# Reading a minibinder interface on a Streptomycetaceae acyl carrier protein

The binder covers a mostly helical surface of this Streptomycetaceae acyl carrier protein, along with the adjoining loops. The surface mixes nonpolar side chains, including a tryptophan, with serines and a run of acidic residues. All structures and binding effects described here are inferred by computation, and none has been measured.

Target sequence: MTTSAPESTAQVVSSEEIRDMLLNLVASYLEQPVTDIRSDVKLLDYGLDSIFALTLCGDVEDEYGIEVKSTLAWDYPTIDAITGFLHEALSERV

Starting 65-residue minibinder: SPARRRLRRFKRELIGILAEAQRRGIPLEETRRRLLQRARESGEGYEETAEEYFDVYVRFSEALA

Folding the sequences together gives this model.
Amino acid sequence: MTTSAPESTAQVVSSEEIRDMLLNLVASYLEQPVTDIRSDVKLLDYGLDSIFALTLCGDVEDEYGIEVKSTLAWDYPTIDAITGFLHEALSERV
Amino acid sequence: SPARRRLRRFKRELIGILAEAQRRGIPLEETRRRLLQRARESGEGYEETAEEYFDVYVRFSEALA
Repeated sequence: MTTSAPESTAQVVSSEEIRDMLLNLVASYLEQPVTDIRSDVKLLDYGLDSIFALTLCGDVEDEYGIEVKSTLAWDYPTIDAITGFLHEALSERV
Repeated sequence: SPARRRLRRFKRELIGILAEAQRRGIPLEETRRRLLQRARESGEGYEETAEEYFDVYVRFSEALA
């Protein structure tokens, strides 16, 4: 846990920031350069398995202080789709 | 919040169990038992979360086969 814990959940994170965070996570899981990851390709097409899918959910929850369904990568199959979902969820006051 | 941190820690433990099961080829029935046992040991009522994680694990295994 960082000393700047994300207890303040009202802050709006830009779609660009969310997308960049997700690109880096997926690149790390797949052990590939972030430049090889496209935000518009289905995660299953990169060979994302259930372990990576569940890990992604947890890392998103840790990063933004929200709860997401364990089916996130199934319901929103691309980084672009997950970005849109998170942007809306985090911007619910807009 | 403290409750959220406890749940997140528990979810990490489940992921660890699933990763070990996948690496060692542990049968699905035994994998499910391990997840539920850990949930019961927590005493926090996390059995539903354990079942959800198991269902995702099985679903991806079937989709990739």

In the starting model, binder helix 1 runs past the acidic stretch from target Asp59 to Glu67, while helix 3 lies across target Leu54, Ser70 and Trp74. Target residues are always labelled as such; all others belong to the binder. Each round edits the best design so far, called the parent, and is compared with it. Edits carry forward only where I say so.

## The contact faces of helices 1 and 3

Round 1 tries Leu18Trp/Tyr57Gln/Leu64Arg, which scores far below the parent. Originally, Leu18 on helix 1 grazes target Ile51 and Leu54, while Tyr57 and Leu64 on helix 3 rest against target Ile51 and Asp49, respectively. The variant cannot be placed reliably on the target, so there are no new contacts to explain the drop.

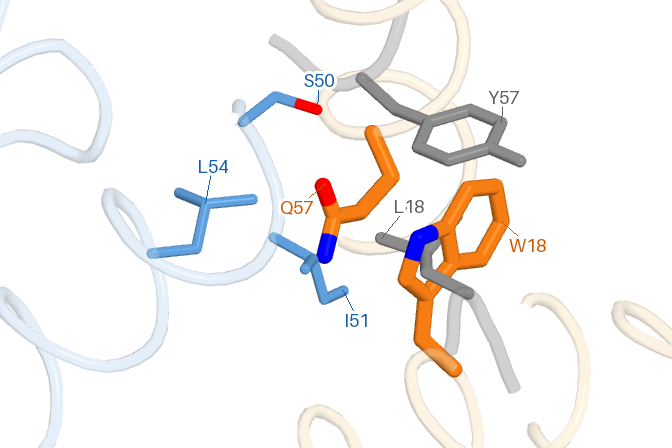
Tyr57Gln and Leu18Trp near target Ser50, Ile51 and Leu54, with old side chains gray, new ones orange and target residues blue. In every panel, a dashed line is a polar contact in that particular model; a bond that most other predictions lack is treated as absent in the text.

In round 2, Arg9Ala scores level with the parent. Neither side chain at this helix 1 position holds a contact with the target, so the charge appears dispensable. Val56 gains contact with target Trp74, to no evident benefit.

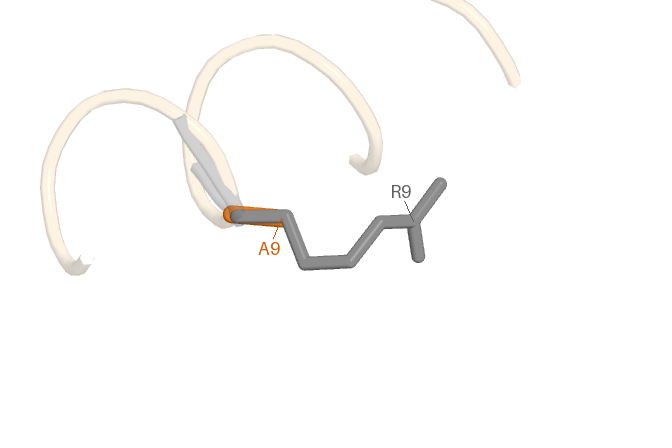
Arg9Ala, with no target residue close enough to draw.

Round 3, Glu52Ile/Tyr53Glu/Phe60Leu, is predicted to bind much worse. All three edits sit on helix 3. Phe60 spreads across target Leu44, Asp49, Ser50, Ala53 and Trp74, of which leucine keeps only Ser50 and Trp74. Glu53 hydrogen-bonds to target Ser70 but gives up the tyrosine's packing against target Leu54, and Ile52 loses a faint contact. Lost aromatic surface is a plausible cause, though no edit is isolated.

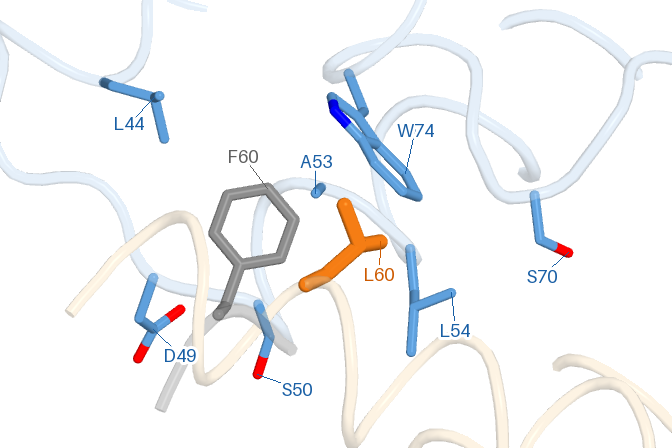
Phe60Leu among target Leu44, Asp49, Ser50, Ala53 and Trp74.

Leu7Lys/Tyr53Phe/Glu62Arg, in round 4, performs about the same as the parent in silico. On helix 1, Lys7 turns a glancing contact with target Glu67 into a salt bridge. Phe53 covers target Leu54 and Ser70 as tyrosine does, suggesting that the hydroxyl matters little. Binder position 62, on helix 3, stays out of contact.

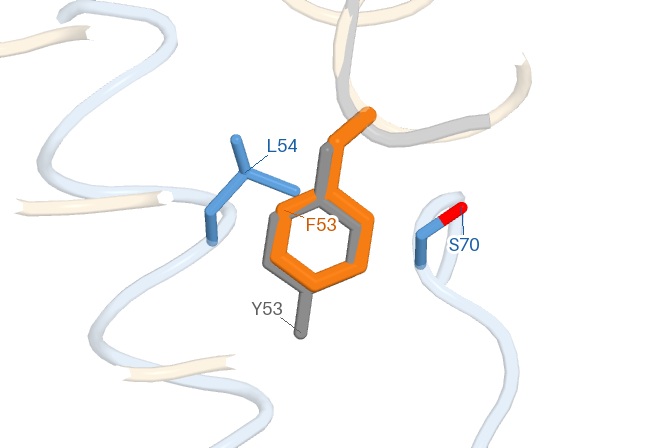
Tyr53Phe beside target Leu54 and Ser70.

Round 5 makes Ile15Val, and predicted binding is essentially unchanged. The smaller branched side chain still reaches target Leu54 from helix 1, which probably explains the tolerance.

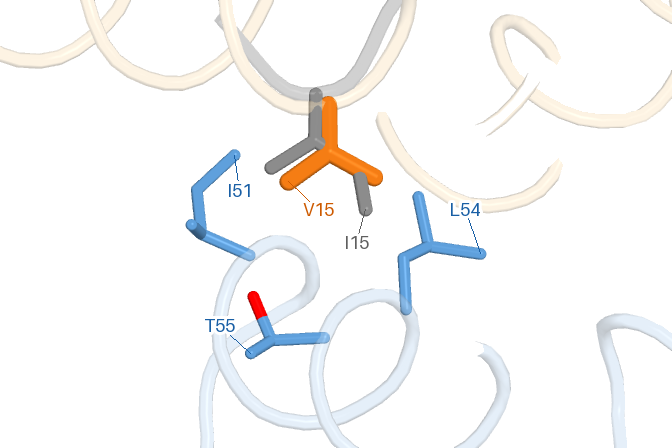
Ile15Val with target Ile51, Leu54 and Thr55.

With Arg12Gln/Gln22Val/Phe60Met, round 6 underperforms in silico. Helix 1 loses both the Arg12 salt bridge to target Asp62 and the Gln22 hydrogen bond to target Asp49. Met60 retains target Asp49, Ser50 and Trp74 but misses target Leu44 and Ala53. Any of these losses could contribute, and new packing between Leu18 and target Ile51 does not make up for them.

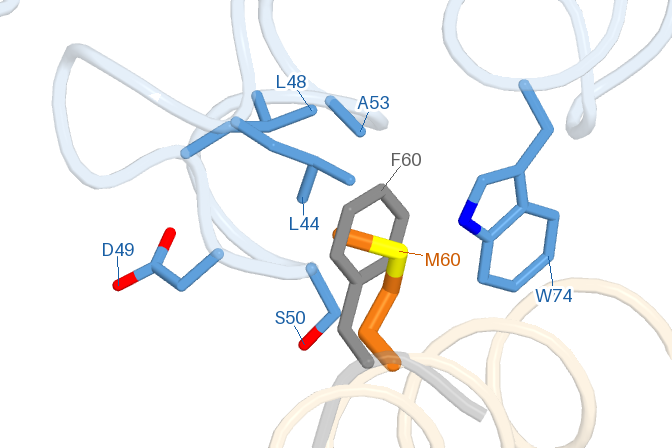
Phe60Met surrounded by target Leu44, Asp49, Ser50, Ala53 and Trp74.

Round 7 brings Leu7Asn/Arg8Asn/Phe60Met and scores below the parent. Arg8, on helix 1, hydrogen-bonds to the backbone of target Gly58 and pairs with target Asp62; the shorter, neutral asparagine manages only a hydrogen bond to that aspartate. Asn7 merely brushes target Glu67, and Met60 again covers less than phenylalanine. This round shares Phe60Met with the previous one, but both also remove polar contacts.

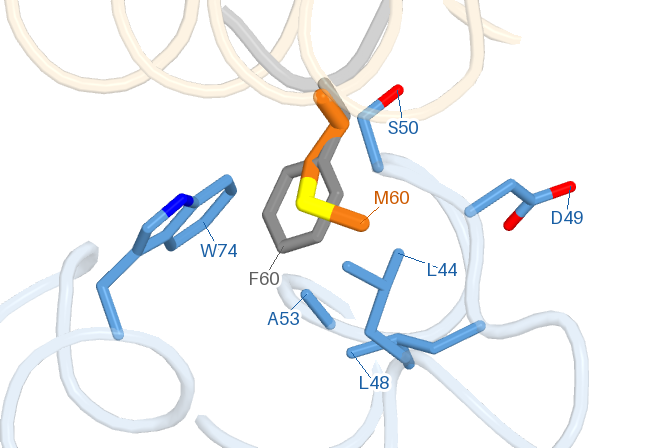
Phe60Met facing target Leu44, Leu48, Asp49, Ser50, Ala53 and Trp74.

In round 8, Lys11Glu/Tyr53Leu/Leu64Val is predicted to bind far worse. The charge reversal on helix 1 breaks the Lys11 salt bridge to target Glu61 and may add repulsion. Leu53 keeps target Leu54 but loses target Ser70, and Val64 no longer reaches target Asp49. Arg4 picks up salt bridges to target Glu61 and Glu67 without rescuing the design.

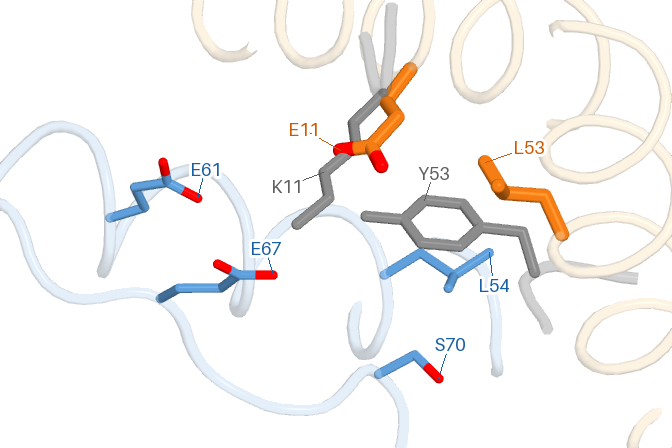
Tyr53Leu and Lys11Glu with target Leu54, Glu61, Glu67 and Ser70.

## The start of helix 1 and neighbouring helix 2

Round 9 tries Leu7Lys/Leu28Phe/Ser61Thr, which scores above the parent and replaces it. Lys7 again forms a salt bridge with target Glu67, while positions 28 on helix 2 and 61 on helix 3 have no lasting target contact before or after. Leu64 gains target Leu44 and Gly47, although Arg12 loses its bridge to target Asp62 and Tyr57 leaves target Ile51. Since Lys7 also appears in the neutral round 4, its bridge may not be the whole explanation; the other edits might adjust how the helices sit.

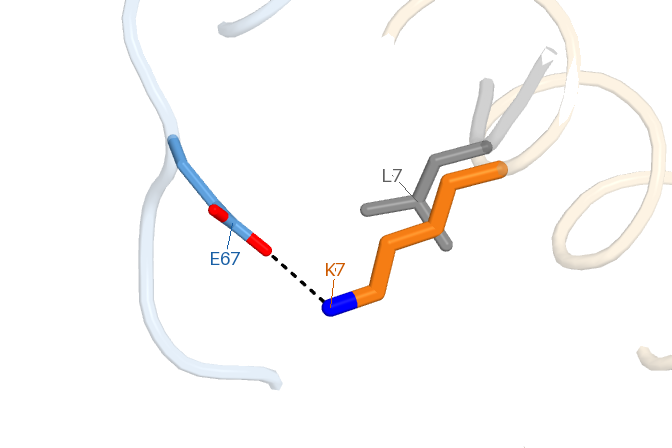
Leu7Lys next to target Glu67.

Thr31Val, in round 10, outperforms the new parent in silico and is also carried forward. Neither residue at this helix 2 position engages the target, so contacts do not explain the gain. Valine replaces a hydroxyl with a methyl group at nearly the same size, which might suit the binder's own packing.

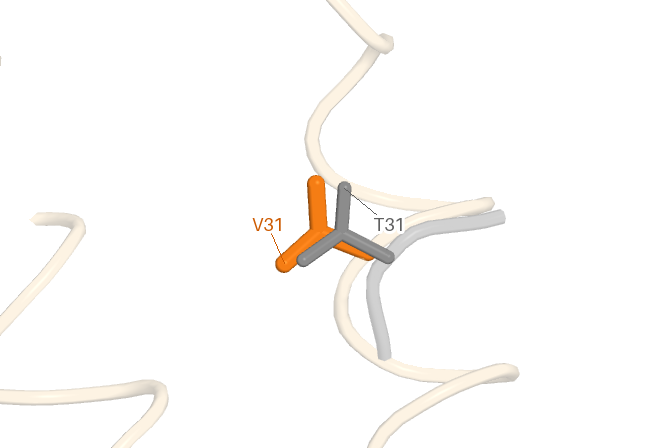
Thr31Val, with no target residue near enough to show.

Round 11 makes Arg4Leu, and the design is predicted to bind much worse. Arg4, near the start of helix 1, only skims target Glu61, Gly65 and Ile66 in this parent, and leucine holds no contact at all. Such light contacts hardly account for the size of the drop. A positive charge near the acidic stretch may help even without a fixed partner.

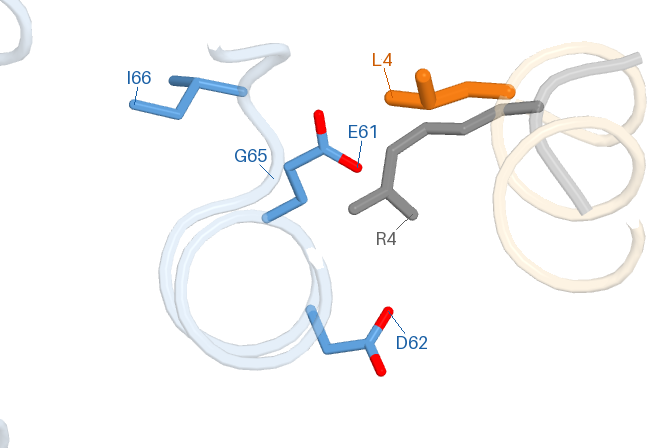
Arg4Leu near target Glu61, Asp62, Gly65 and Ile66.

## Around target Ser70 and Trp74

In round 12, Leu18Val/Tyr53Phe/Phe60Met scores far below the parent. Val18 settles against target Ile51, Phe53 keeps the tyrosine's partners, and Glu52 gains a hydrogen bond to target Ser70. Met60 reaches target Leu44 this time but lacks the ring's contacts with target Ala53 and Ala73. A flexible chain may fill this site less well than a flat ring, though the other edits could share the cost.

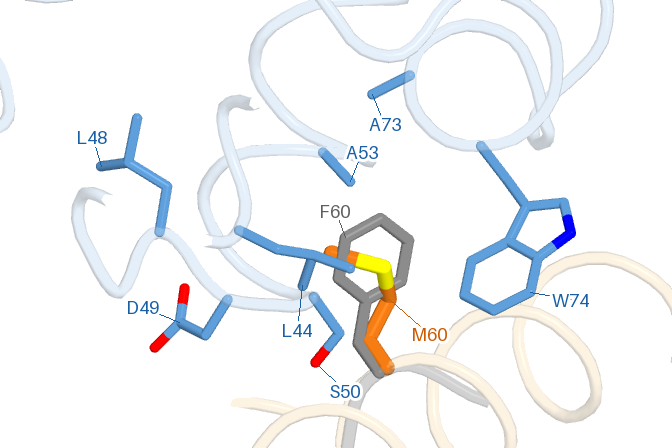
Phe60Met among target Leu44, Asp49, Ser50, Ala53, Ala73 and Trp74.

Round 13, Glu52Gln/Tyr53Val/Phe60Leu, underperforms heavily in silico. Gln52 drifts off target Ser70, Val53 scarcely reaches target Leu54 and Ser70, and Leu60 is again confined to target Ser50 and Trp74. New hydrogen bonds from Arg12 to the backbone of target Gly58 and from Thr61 to target Ser50 fail to compensate. As in round 3, removing both rings looks costly.

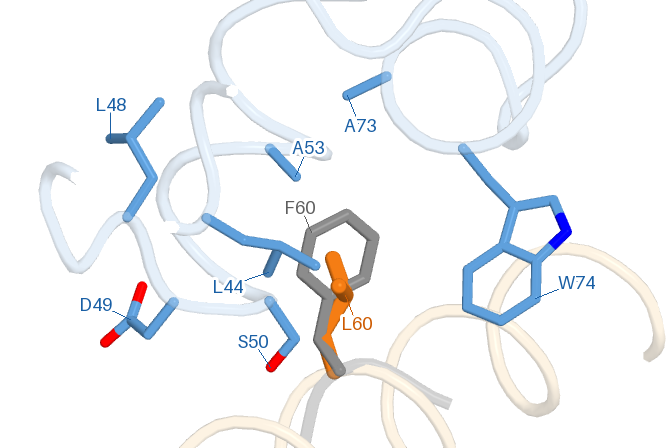
Phe60Leu with target Leu44, Asp49, Ser50, Ala53, Ala73 and Trp74.

For Arg4Asn/Glu52Arg/Arg59Glu, round 14 predicts much worse binding. Asn4 loses the arginine's light contacts, Arg52 still grazes target Ser70, and Glu59 on helix 3 still lies against target Trp74. Elsewhere, Ala63 loses target Leu44 and Leu64 loses target Gly47. Round 11 makes the removal of Arg4 a reasonable suspect, although a new carboxylate facing an acidic protein could also hurt.

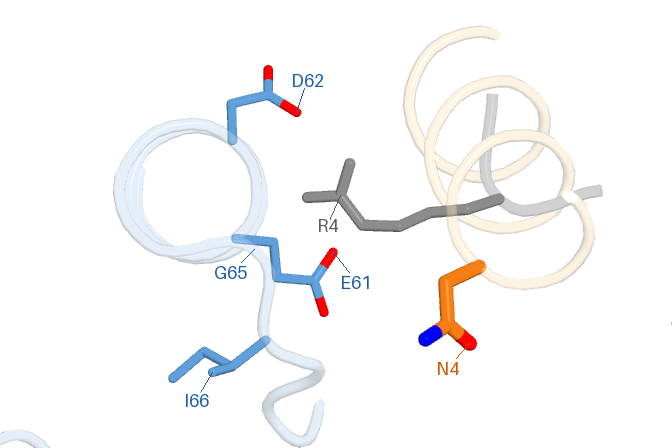
Arg4Asn beside target Glu61, Asp62, Gly65 and Ile66.

Round 15 combines Leu18Trp/Arg59Tyr/Phe60Arg and scores far below the parent. Trp18 leans on target Ile51, but Tyr59 and Ala63 both lose target Trp74, even as Val56 gains it. Arg60 keeps only target Ser50 and Trp74. Its charged tip is probably a poor match for the nonpolar side chains that phenylalanine meets.

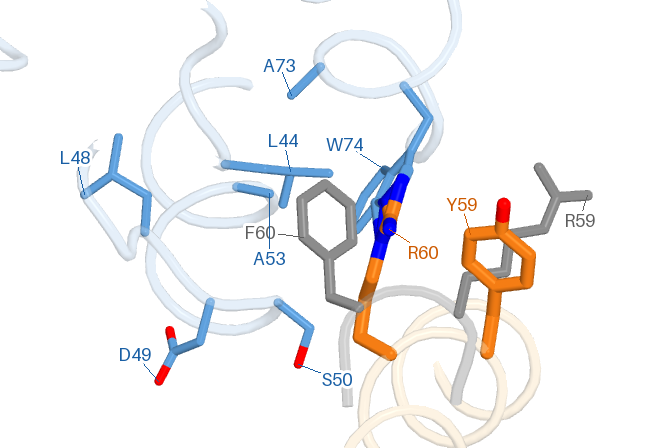
Phe60Arg and Arg59Tyr near target Leu44, Asp49, Ser50, Ala53, Ala73 and Trp74.

Gln22Lys/Glu52Thr/Phe60Lys underperforms in silico in round 16. Lys22 converts the hydrogen bond with target Asp49 into a salt bridge and lies along target Ile51, while Thr52 stays marginal. Lys60, however, retains just a trace of contact with target Trp74, and Tyr53, Val56 and Ala63 each lose some of their original packing. Those losses seem to outweigh the new charge pair.

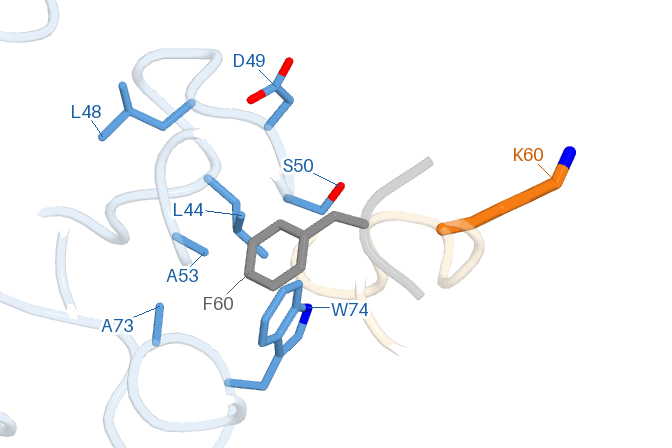
Phe60Lys with target Leu44, Asp49, Ser50, Ala53, Ala73 and Trp74.

Round 17 tries Glu52Tyr, which scores about even with the parent. Like glutamate, tyrosine only brushes target Ser70. This position appears peripheral, with little use for either the charge or the ring.

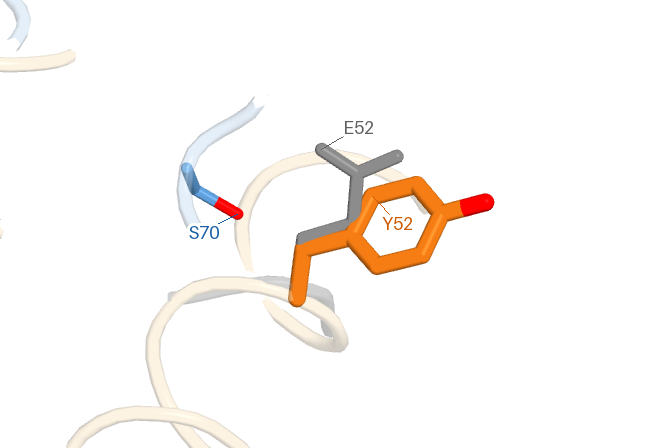
Glu52Tyr next to target Ser70.

## Around target Asp49 and Ser50

In round 18, Tyr57Asn is predicted to bind about as well as the parent. Asparagine sits against target Ser50 and hydrogen-bonds to it, where tyrosine makes only slight contact. A surface hydrogen bond competes with water, which may be why this one brings no clear gain.

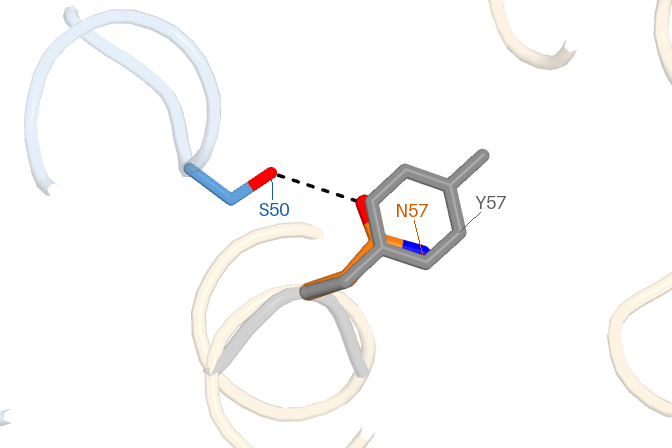
Tyr57Asn beside target Ser50.

Round 19, Leu18Asp/Glu52Gln/Leu64Val, underperforms by a wide margin in silico. Leu64 spans target Leu44, Gly47 and Asp49, whereas the shorter valine falls out of contact, as in round 8. Neighbouring Ala63 also loses target Leu44 and Trp74. Asp18 puts a charge beside the nonpolar target Ile51 and Leu54, another likely cost, and a hydrogen bond from Gln52 to target Ser70 does not offset these changes.

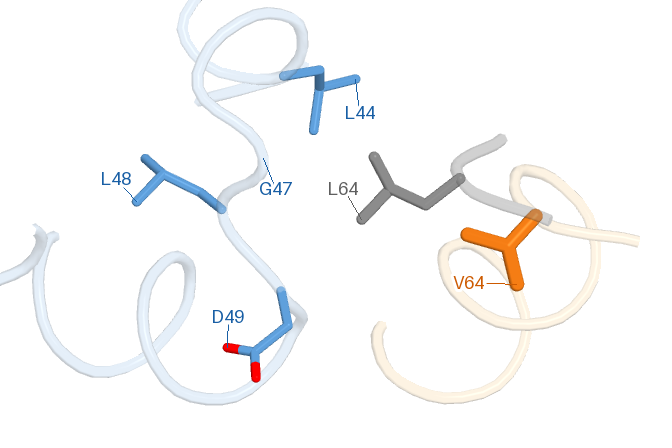
Leu64Val near target Leu44, Gly47, Leu48 and Asp49.

## The interface as a whole

The best design is the one from round 10, carrying Leu7Lys/Leu28Phe/Thr31Val/Ser61Thr. It is predicted to bind far better than the starting design, and its interface is modelled with confidence. That model includes the bridge from Arg12 to target Asp62 that drops out in round 9.

Final sequence: SPARRRKRRFKRELIGILAEAQRRGIPFEEVRRRLLQRARESGEGYEETAEEYFDVYVRFTEALA

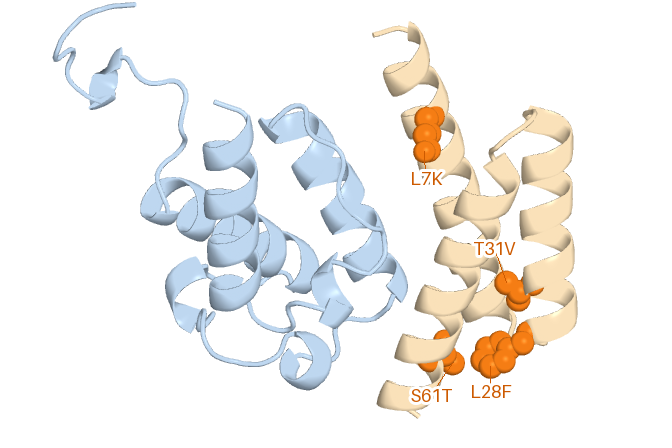
The final complex, with the target pale blue, the binder pale orange and side chains that differ from the start as orange spheres.

On helix 1, the predictions favor long, positively charged side chains. Lys7, Arg8, Lys11 and Arg12 together engage target Asp59, Glu61, Asp62 and Glu67, and Arg4 is worth keeping despite its light contacts. Further along, isoleucine or valine at position 15 covers target Leu54, and Gln22 offers a hydrogen bond to target Asp49.

On helix 3, they favor a broad nonpolar face: Phe60 between target Leu44 and Trp74, an aromatic ring at position 53 with Val56 over target Leu54 and Ser70, and the reach of leucine at position 64. Arg59 and Ala63 add contact with target Trp74. Every variant that replaces Phe60 or Leu64 scores lower, though always with other edits present. Positions 9, 52 and 57 tolerate the single edits tried, and away from the interface valine is preferred to threonine at position 31.

The predictions argue against stripping positive charge from the contact face of helix 1, putting acidic residues at positions 11, 18 or 53, and trading the broad packing of helix 3 for an extra hydrogen bond or salt bridge.